Nanobody mutations against BamE

The target is outer membrane protein assembly factor BamE from Cytophagales.

Target sequence: MSQKLYSILLILILFSCGKDLPKLEGMDLDKWKNDKNACLGDRKEMEAALQTEKTKLKGLSEMDIIKLLGKPDGNELSERNQKFYMYYINASPACSLADSSARKLILRFNAMGYAQLTSIE

Starting nanobody, numbered sequentially along the chain: QVQLQESGGGLVAAGGSLRLSCAASGNINGISAFGWYRQAPGKERELVASIGVFSMTSYADSVKGRFTISRDNAKNTVYLAMASLKPEDTAVYYCAASKKAGSTFVYTDEKDYDYWGQGTQVTVSS

Predicted complex (target, then binder):
């Protein structure tokens, strides 16, 4: 292979640092990411689709989840370096018109950094 | 090792209020959840309230609307505010803590709790 072909392949490998992201049917991910803390109501409109599609999040890395759903609204770390991400679905306590029963998408990542458990609470 | 010390129990008239506290000490890093359990004489120990990841809470049906669990991470303390107390609330109340990832995010399964306090008596007179 020519040096130019190796260089192009190396650049493509570097820019393709993860596996292909799943398509979450019925979700507008730009609206999801823009609705931080769920204050705009767009995430709430996607809850039914998310209930169906959340199983596609299992096995994704933390980076893939962030690429797909954006920065989490909250995160926590347990013993053994297991991490939890939380995304509000309804208006969170941070919103001016907060919903007292705010529902949440919660992910738990295993010790290797892959999503192991997903739940809407 | 985590040590849990309950306080705030006592005798109270029906309709009254109490606030239980549970201070955690020792190797407290990584506590994922706290729970309050109670055991009346001759009965099995039961979950009263739990506070899990992201401060999500769960309550026994018998205490909903009357009891509130909360935690103060700066003081490593969990609280149980008990209002509108009834004679059937009479029990020894136990604080519990978990460092596990839990079977649920609200930690309602007793097997998820590794550490237990010695208990504090709450007695509600009629």
């Amino acid at each position: 292979m020519s040096q130019k072909l190796y260089s192009i392949l190396l650049i493509l490998i570097l820019f393709s640092c993860g596996k292909d992201l799943p398509k979450l049917e019925g979700m507008d991910l730009d609206k999801w990411k823009n609705d931080k803390n769920a204050c705009l109501g767009d995430r709430k409109e996607m809850e039914a689709a998310l209930q169906t599609e959340k199983t596609k999040l299992k096995g994704l890395s933390e980076m893939d989840i962030i690429k797909l759903l954006g920065k989490p609204d909250g995160n926590e770390l347990s013993e053994r370096n297991q991490k939890f991400y939380m995304y509000y679905i309804n208006a969170s306590p941070a919103c001016s018109l907060a919903d007292s029963s705010a529902r949440k998408l919660i992910l738990r990542f295993n010790a290797m950094g892959y999503a192991q458990l997903t739940s809407i609470e | 090792q985590v040590q849990l010390q309950e306080s705030g129990g006592g005798l109270v008239a029906a309709g009254g209020s109490l606030r239980l506290s549970c201070a955690a000490s020792g190797n407290i890093n990584g506590i994922s959840a706290f729970g309050w359990y109670r055991q009346a004489p001759g009965k099995e120990r039961e979950l009263v309230a739990s506070i899990g990841v992201f401060s999500m809470t769960s309550y026994a049906d018998s205490v909903k609307g009357r009891f509130t669990i909360s935690r103060d991470n700066a003081k490593n303390t969990v609280y149980l505010a008990m209002a509108s107390l009834k004679p059937e609330d009479t029990a020894v109340y136990y604080c519990a803590a978990s460092k596990k990832a839990g079977s649920t995010f609200v930690y309602t399964d007793e097997k998820d709790y590794d550490y237990w306090g010695q208990g504090t008596q709450v007695t509600v007179s009629s």

All structures and binding effects here, however plausible, are computed predictions rather than measurements.

1. Should the A101R variant bind the target worse than the starting design, our first baseline? Prediction: Yes, worse. Binder Ala101, in CDR3, rests against target Arg108 and hydrogen-bonds to it through the backbone. The variant cannot be placed reliably, perhaps because a long, positive side chain is unwelcome beside another arginine.

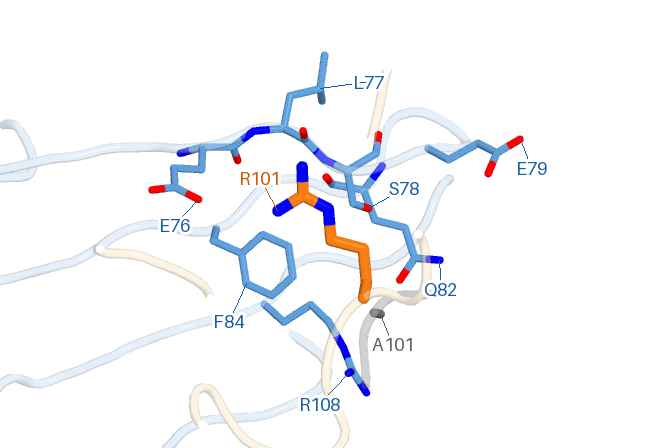
A101R is laid onto the earlier pose, with the old side chain gray, the new one orange, and target residues including Glu79, Gln82 and Arg108 blue. The close-ups each come from a single predicted structure, whose polar contacts are dashed; the description keeps to bonds found in a majority of the models.

2. Is F54L+F105Y an improvement or a regression in binding? Prediction: A regression. Binder Phe54, in CDR2, lies across target strand residues Gly74 to Glu76, Phe84 to Met86, and Ile106. Binder Phe105, in CDR3, covers target Phe84, Ile106, Arg108, Leu117, Ser119 and Glu121. No dependable complex emerges, and either mutation could be responsible.

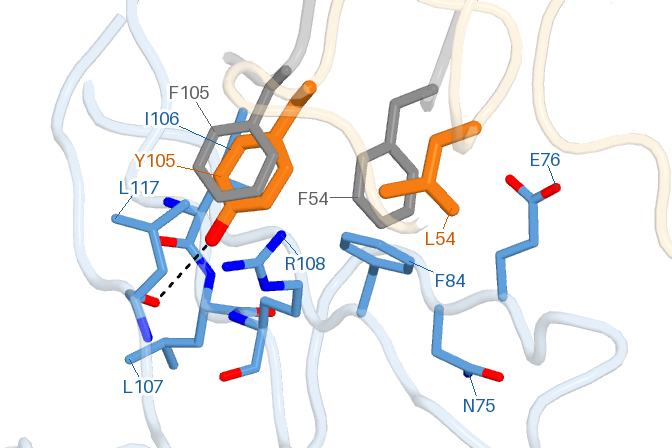
F54L+F105Y is shown with target Glu76, Phe84, Ile106 and Arg108.

3. Does F54W+S55G hold the target more firmly than the baseline does? Prediction: No, less firmly. Binder Ser55 only grazes target Glu76, while binder Phe54 packs broadly and makes a backbone hydrogen bond to it. The variant's placement is uncertain. Tryptophan may be too bulky, or glycine may loosen CDR2.

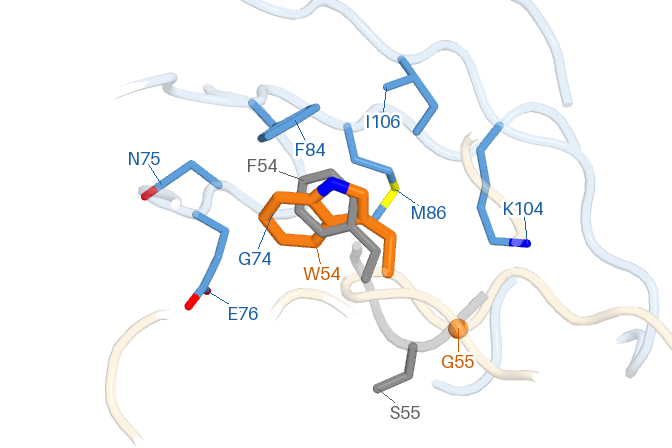
F54W+S55G is shown with target Glu76, Phe84 and Met86.

4. Should F105H bind worse than the baseline? Prediction: Yes, worse. Histidine keeps a ring, but a smaller, more polar one, probably less suited to target Phe84, Ile106 and Leu117. The model is too uncertain to reveal new contacts.

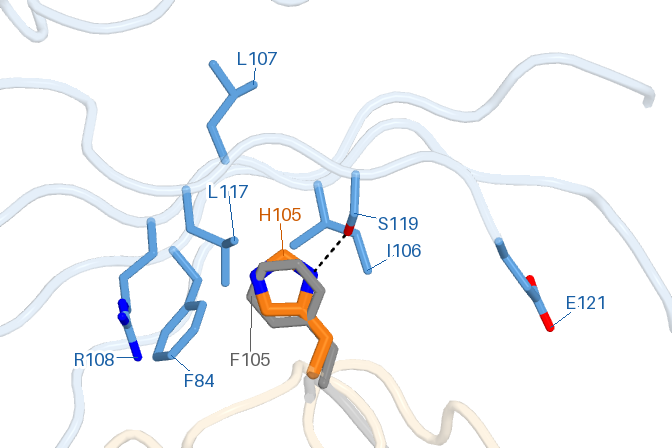
F105H appears with target Phe84, Ile106 and Leu117.

5. For binding, is K99G a gain or a loss? Prediction: Neither; it performs on par, so the baseline stays. Binder Lys99, in CDR3, leans on target Glu79, whereas glycine forms a backbone-to-backbone hydrogen bond with it. Binder Ala101 loses its bond to target Arg108, so the changes may cancel.

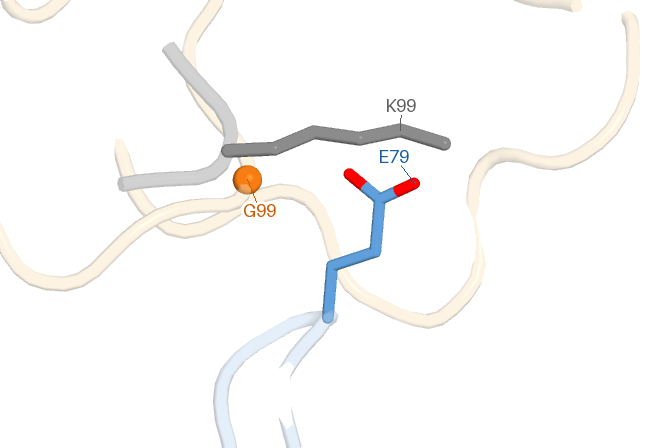
K99G appears with target Glu79.

6. Does G102R+F105N leave the target more firmly bound? Prediction: No, less firmly. Binder Gly102, in CDR3, bonds through its backbone to target Arg108. Arginine might repel that residue, and asparagine gives up the hydrophobic ring of binder Phe105. The variant finds no convincing pose, and the two effects cannot be separated.

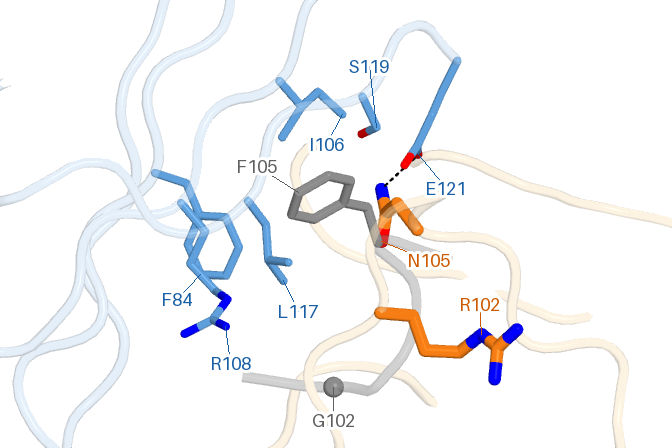
G102R+F105N is drawn with target Phe84, Ile106 and Arg108.

7. Would F54M weaken binding relative to the baseline? Prediction: Yes, it should bind worse. Methionine is hydrophobic but flexible, and no clear binding arrangement results. The flat ring of binder Phe54 probably fits the strand surface around target Phe84 and Met86 better.

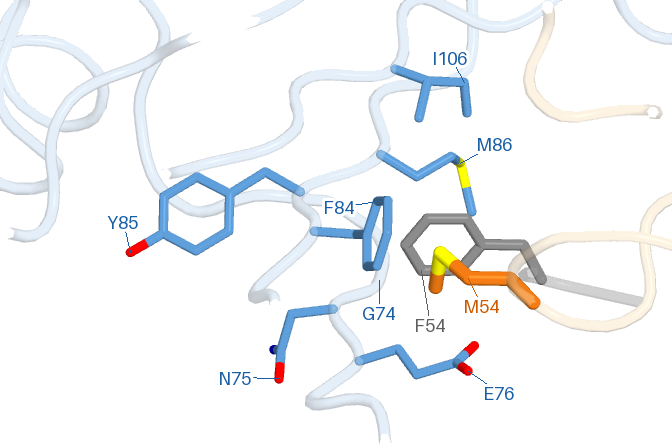
F54M is drawn with target Glu76, Phe84 and Met86.

8. Does K99R+F105L improve binding or set it back? Prediction: It sets it back. Arginine preserves the positive charge that lay against target Glu79, while leucine shrinks the side chain covering target Phe84 and Ile106. Reduced packing is a plausible cause, but the new contacts are unresolved and both mutations remain suspects.

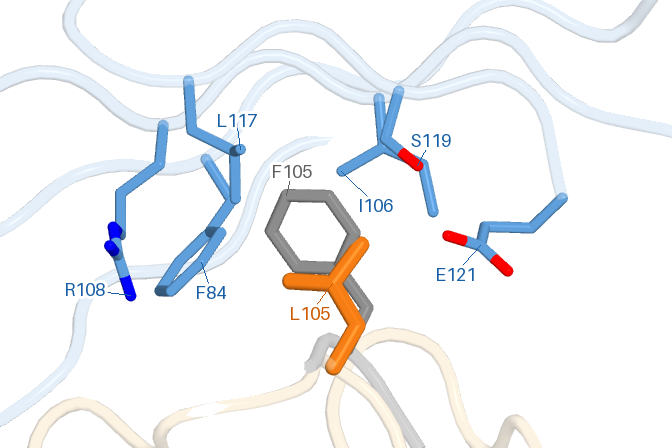
The F105L mutation is shown with target Phe84, Ile106 and Leu117.

9. Does V106R grip the target more firmly than the baseline does? Prediction: Yes, more firmly. Binder Val106, in CDR3, has no consistent target contact. Arginine forms a salt bridge with target Glu121, so its reach and charge probably explain the gain. This variant becomes the baseline.

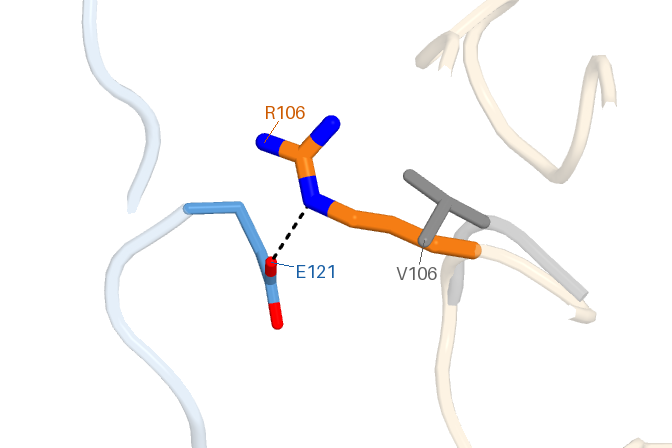
V106R is shown with target Glu121.

10. Should G102Y bind worse than this new baseline? Prediction: Yes, worse. The backbone hydrogen bond from binder Gly102 to target Arg108 disappears, and tyrosine merely brushes target Arg108 and Leu117. Glycine may permit a loop shape that larger residues disfavor.

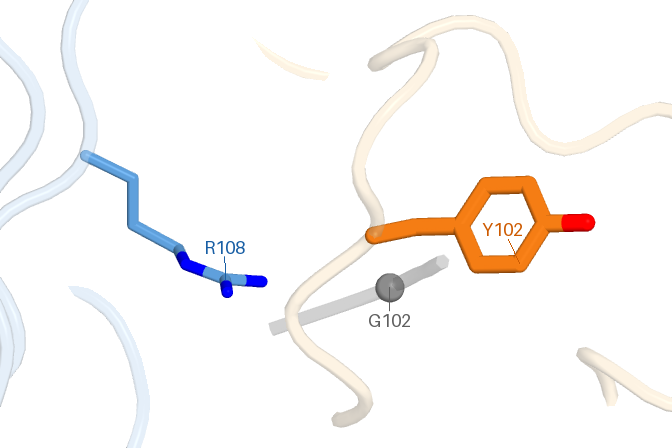
G102Y appears with target Arg108.

11. Is M56L an improvement or a regression in binding? Prediction: An improvement, and it joins the baseline. At this CDR2 position, methionine and leucine both sit against target Ile106 and Glu121, so the contacts do not explain the gain.

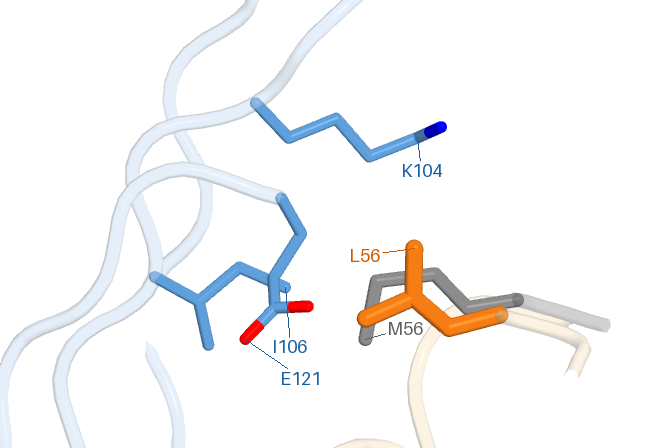
M56L appears with target Lys104, Ile106 and Glu121.

12. Does K99S+S103E leave the target more firmly bound? Prediction: Yes, more firmly, and both mutations are kept. Binder Ser99 touches target Glu79 as lysine did, but adds hydrogen bonding, including a backbone-to-backbone link. Binder residue 103, also in CDR3, skims target Leu117 before and after. Meanwhile, binder Ala101 loses its bond to target Arg108, and binder Asp114 comes near the like-charged target Glu79. The new bonding may outweigh these costs, though neither mutation is tested alone.

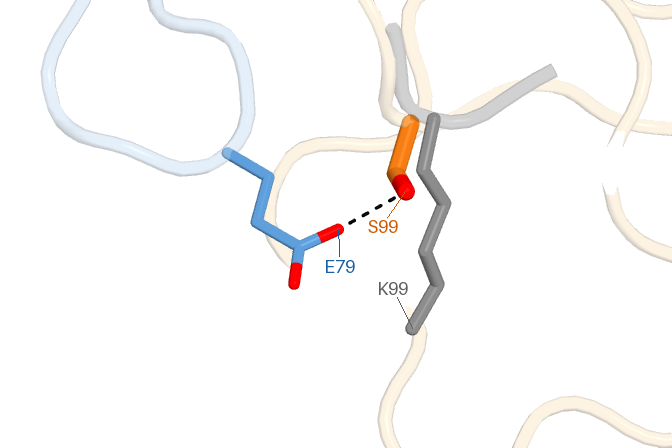
The K99S mutation is drawn with target Glu79.

13. Should A101V bind worse than the updated baseline? Prediction: Yes, far worse. Valine keeps alanine's contact with target Arg108 and adds target Gln82, while binder Phe105 reaches target Glu121. However, binder Ser99 loses its packing and hydrogen bonds with target Glu79, suggesting that the extra bulk displaces CDR3.

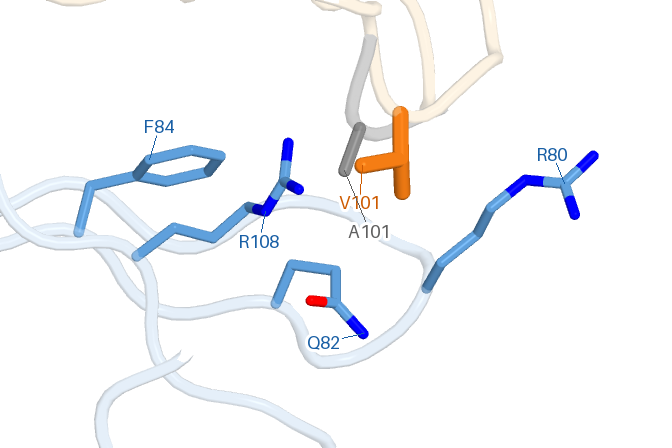
A101V is drawn with target Arg80, Gln82, Phe84 and Arg108.

14. For binding, is L56I a gain or a loss? Prediction: A loss. In the current baseline, binder Leu56 meets target Lys104, Ile106 and Glu121. Isoleucine misses Lys104, perhaps because it branches closer to the backbone. Binder Ala101 gains contact with target Gln82 and binder Asp114 no longer sits close to target Glu79, but these shifts apparently do not compensate.

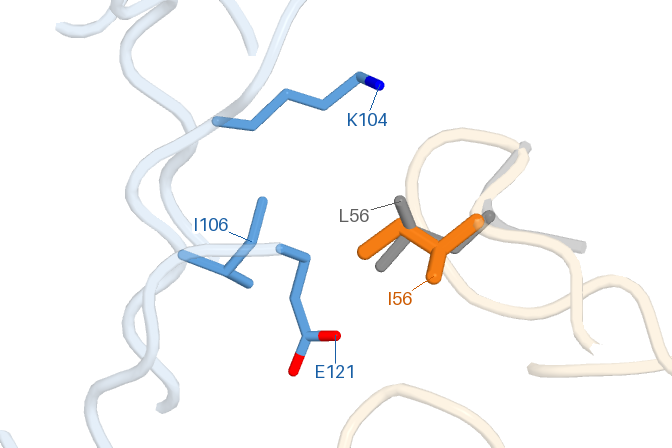
L56I is shown with target Lys104, Ile106 and Glu121.

15. Does R106T hold the target more firmly than the baseline does? Prediction: No, far less firmly. Short, neutral threonine cannot reproduce the salt bridge from binder Arg106 to target Glu121, and no trustworthy pose is found. Together with the earlier valine, this points to a preference for a long, positive side chain.

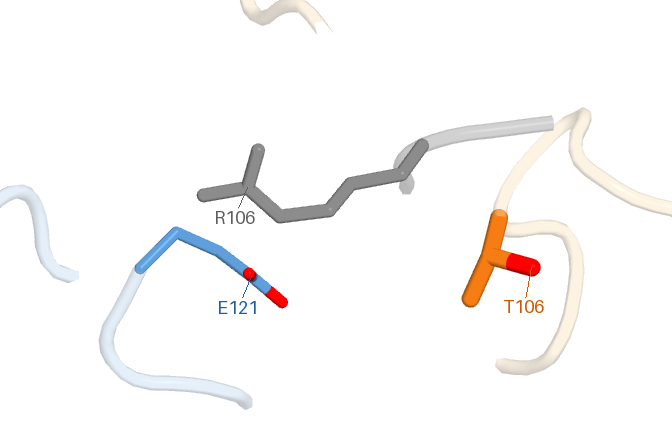
R106T is laid onto the earlier pose, with target Glu121.

16. Should F105L on its own bind worse than the baseline? Prediction: Yes, far worse. Leucine retains target Phe84, Ile106 and Leu117 but loses the ring's contacts with target Leu107, Arg108 and Ser119. Binder Ser99 also loses its hydrogen bonds to target Glu79, although binder Asp114 no longer crowds that residue and binder Ala101 regains its bond to target Arg108. The ring may both cover the surface and position CDR3.

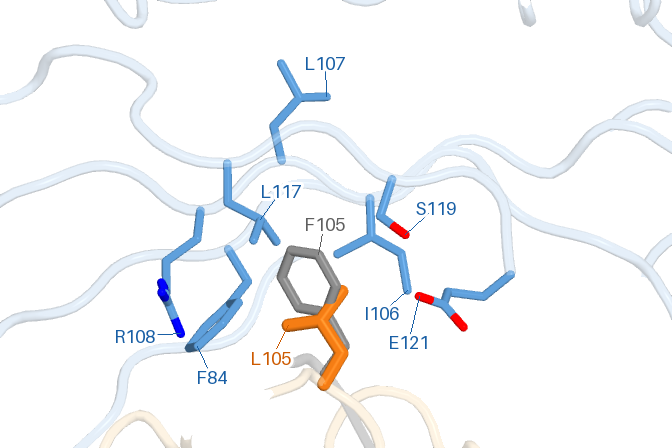
F105L appears with target Phe84, Ile106, Leu107, Arg108, Leu117 and Ser119.

The best design carries M56L+K99S+S103E+V106R and is predicted to bind far better than the start, with a confidently modelled interface.

Final sequence: QVQLQESGGGLVAAGGSLRLSCAASGNINGISAFGWYRQAPGKERELVASIGVFSLTSYADSVKGRFTISRDNAKNTVYLAMASLKPEDTAVYYCAASSKAGETFRYTDEKDYDYWGQGTQVTVSS

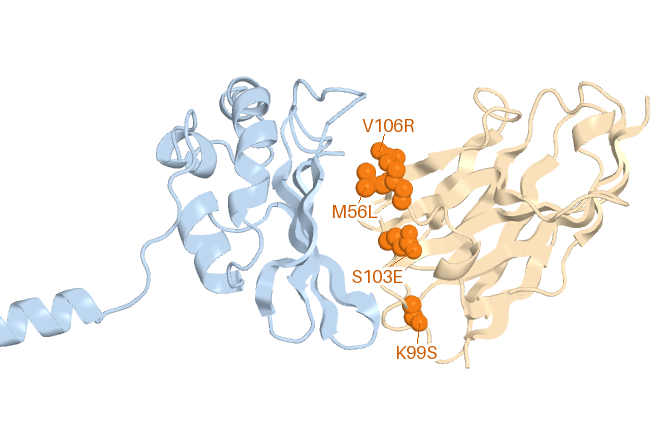
The whole final complex shows the target in pale blue and the binder in pale orange, with mutated side chains as orange spheres.

The predictions favor phenylalanine at binder positions 54 and 105, covering the target strands around Phe84 and Ile106, with leucine at binder position 56 alongside. They also favor binder Arg106 paired with target Glu121, and the small binder residues Ala101 and Gly102 beside target Arg108. Binder Ser99 hydrogen-bonds to target Glu79, though its predicted benefit is seen only together with binder Glu103. They argue against replacing either phenylalanine, even with another hydrophobic residue, adding bulk at binder position 101 or 102, using isoleucine at 56, or putting a short, neutral side chain at 106.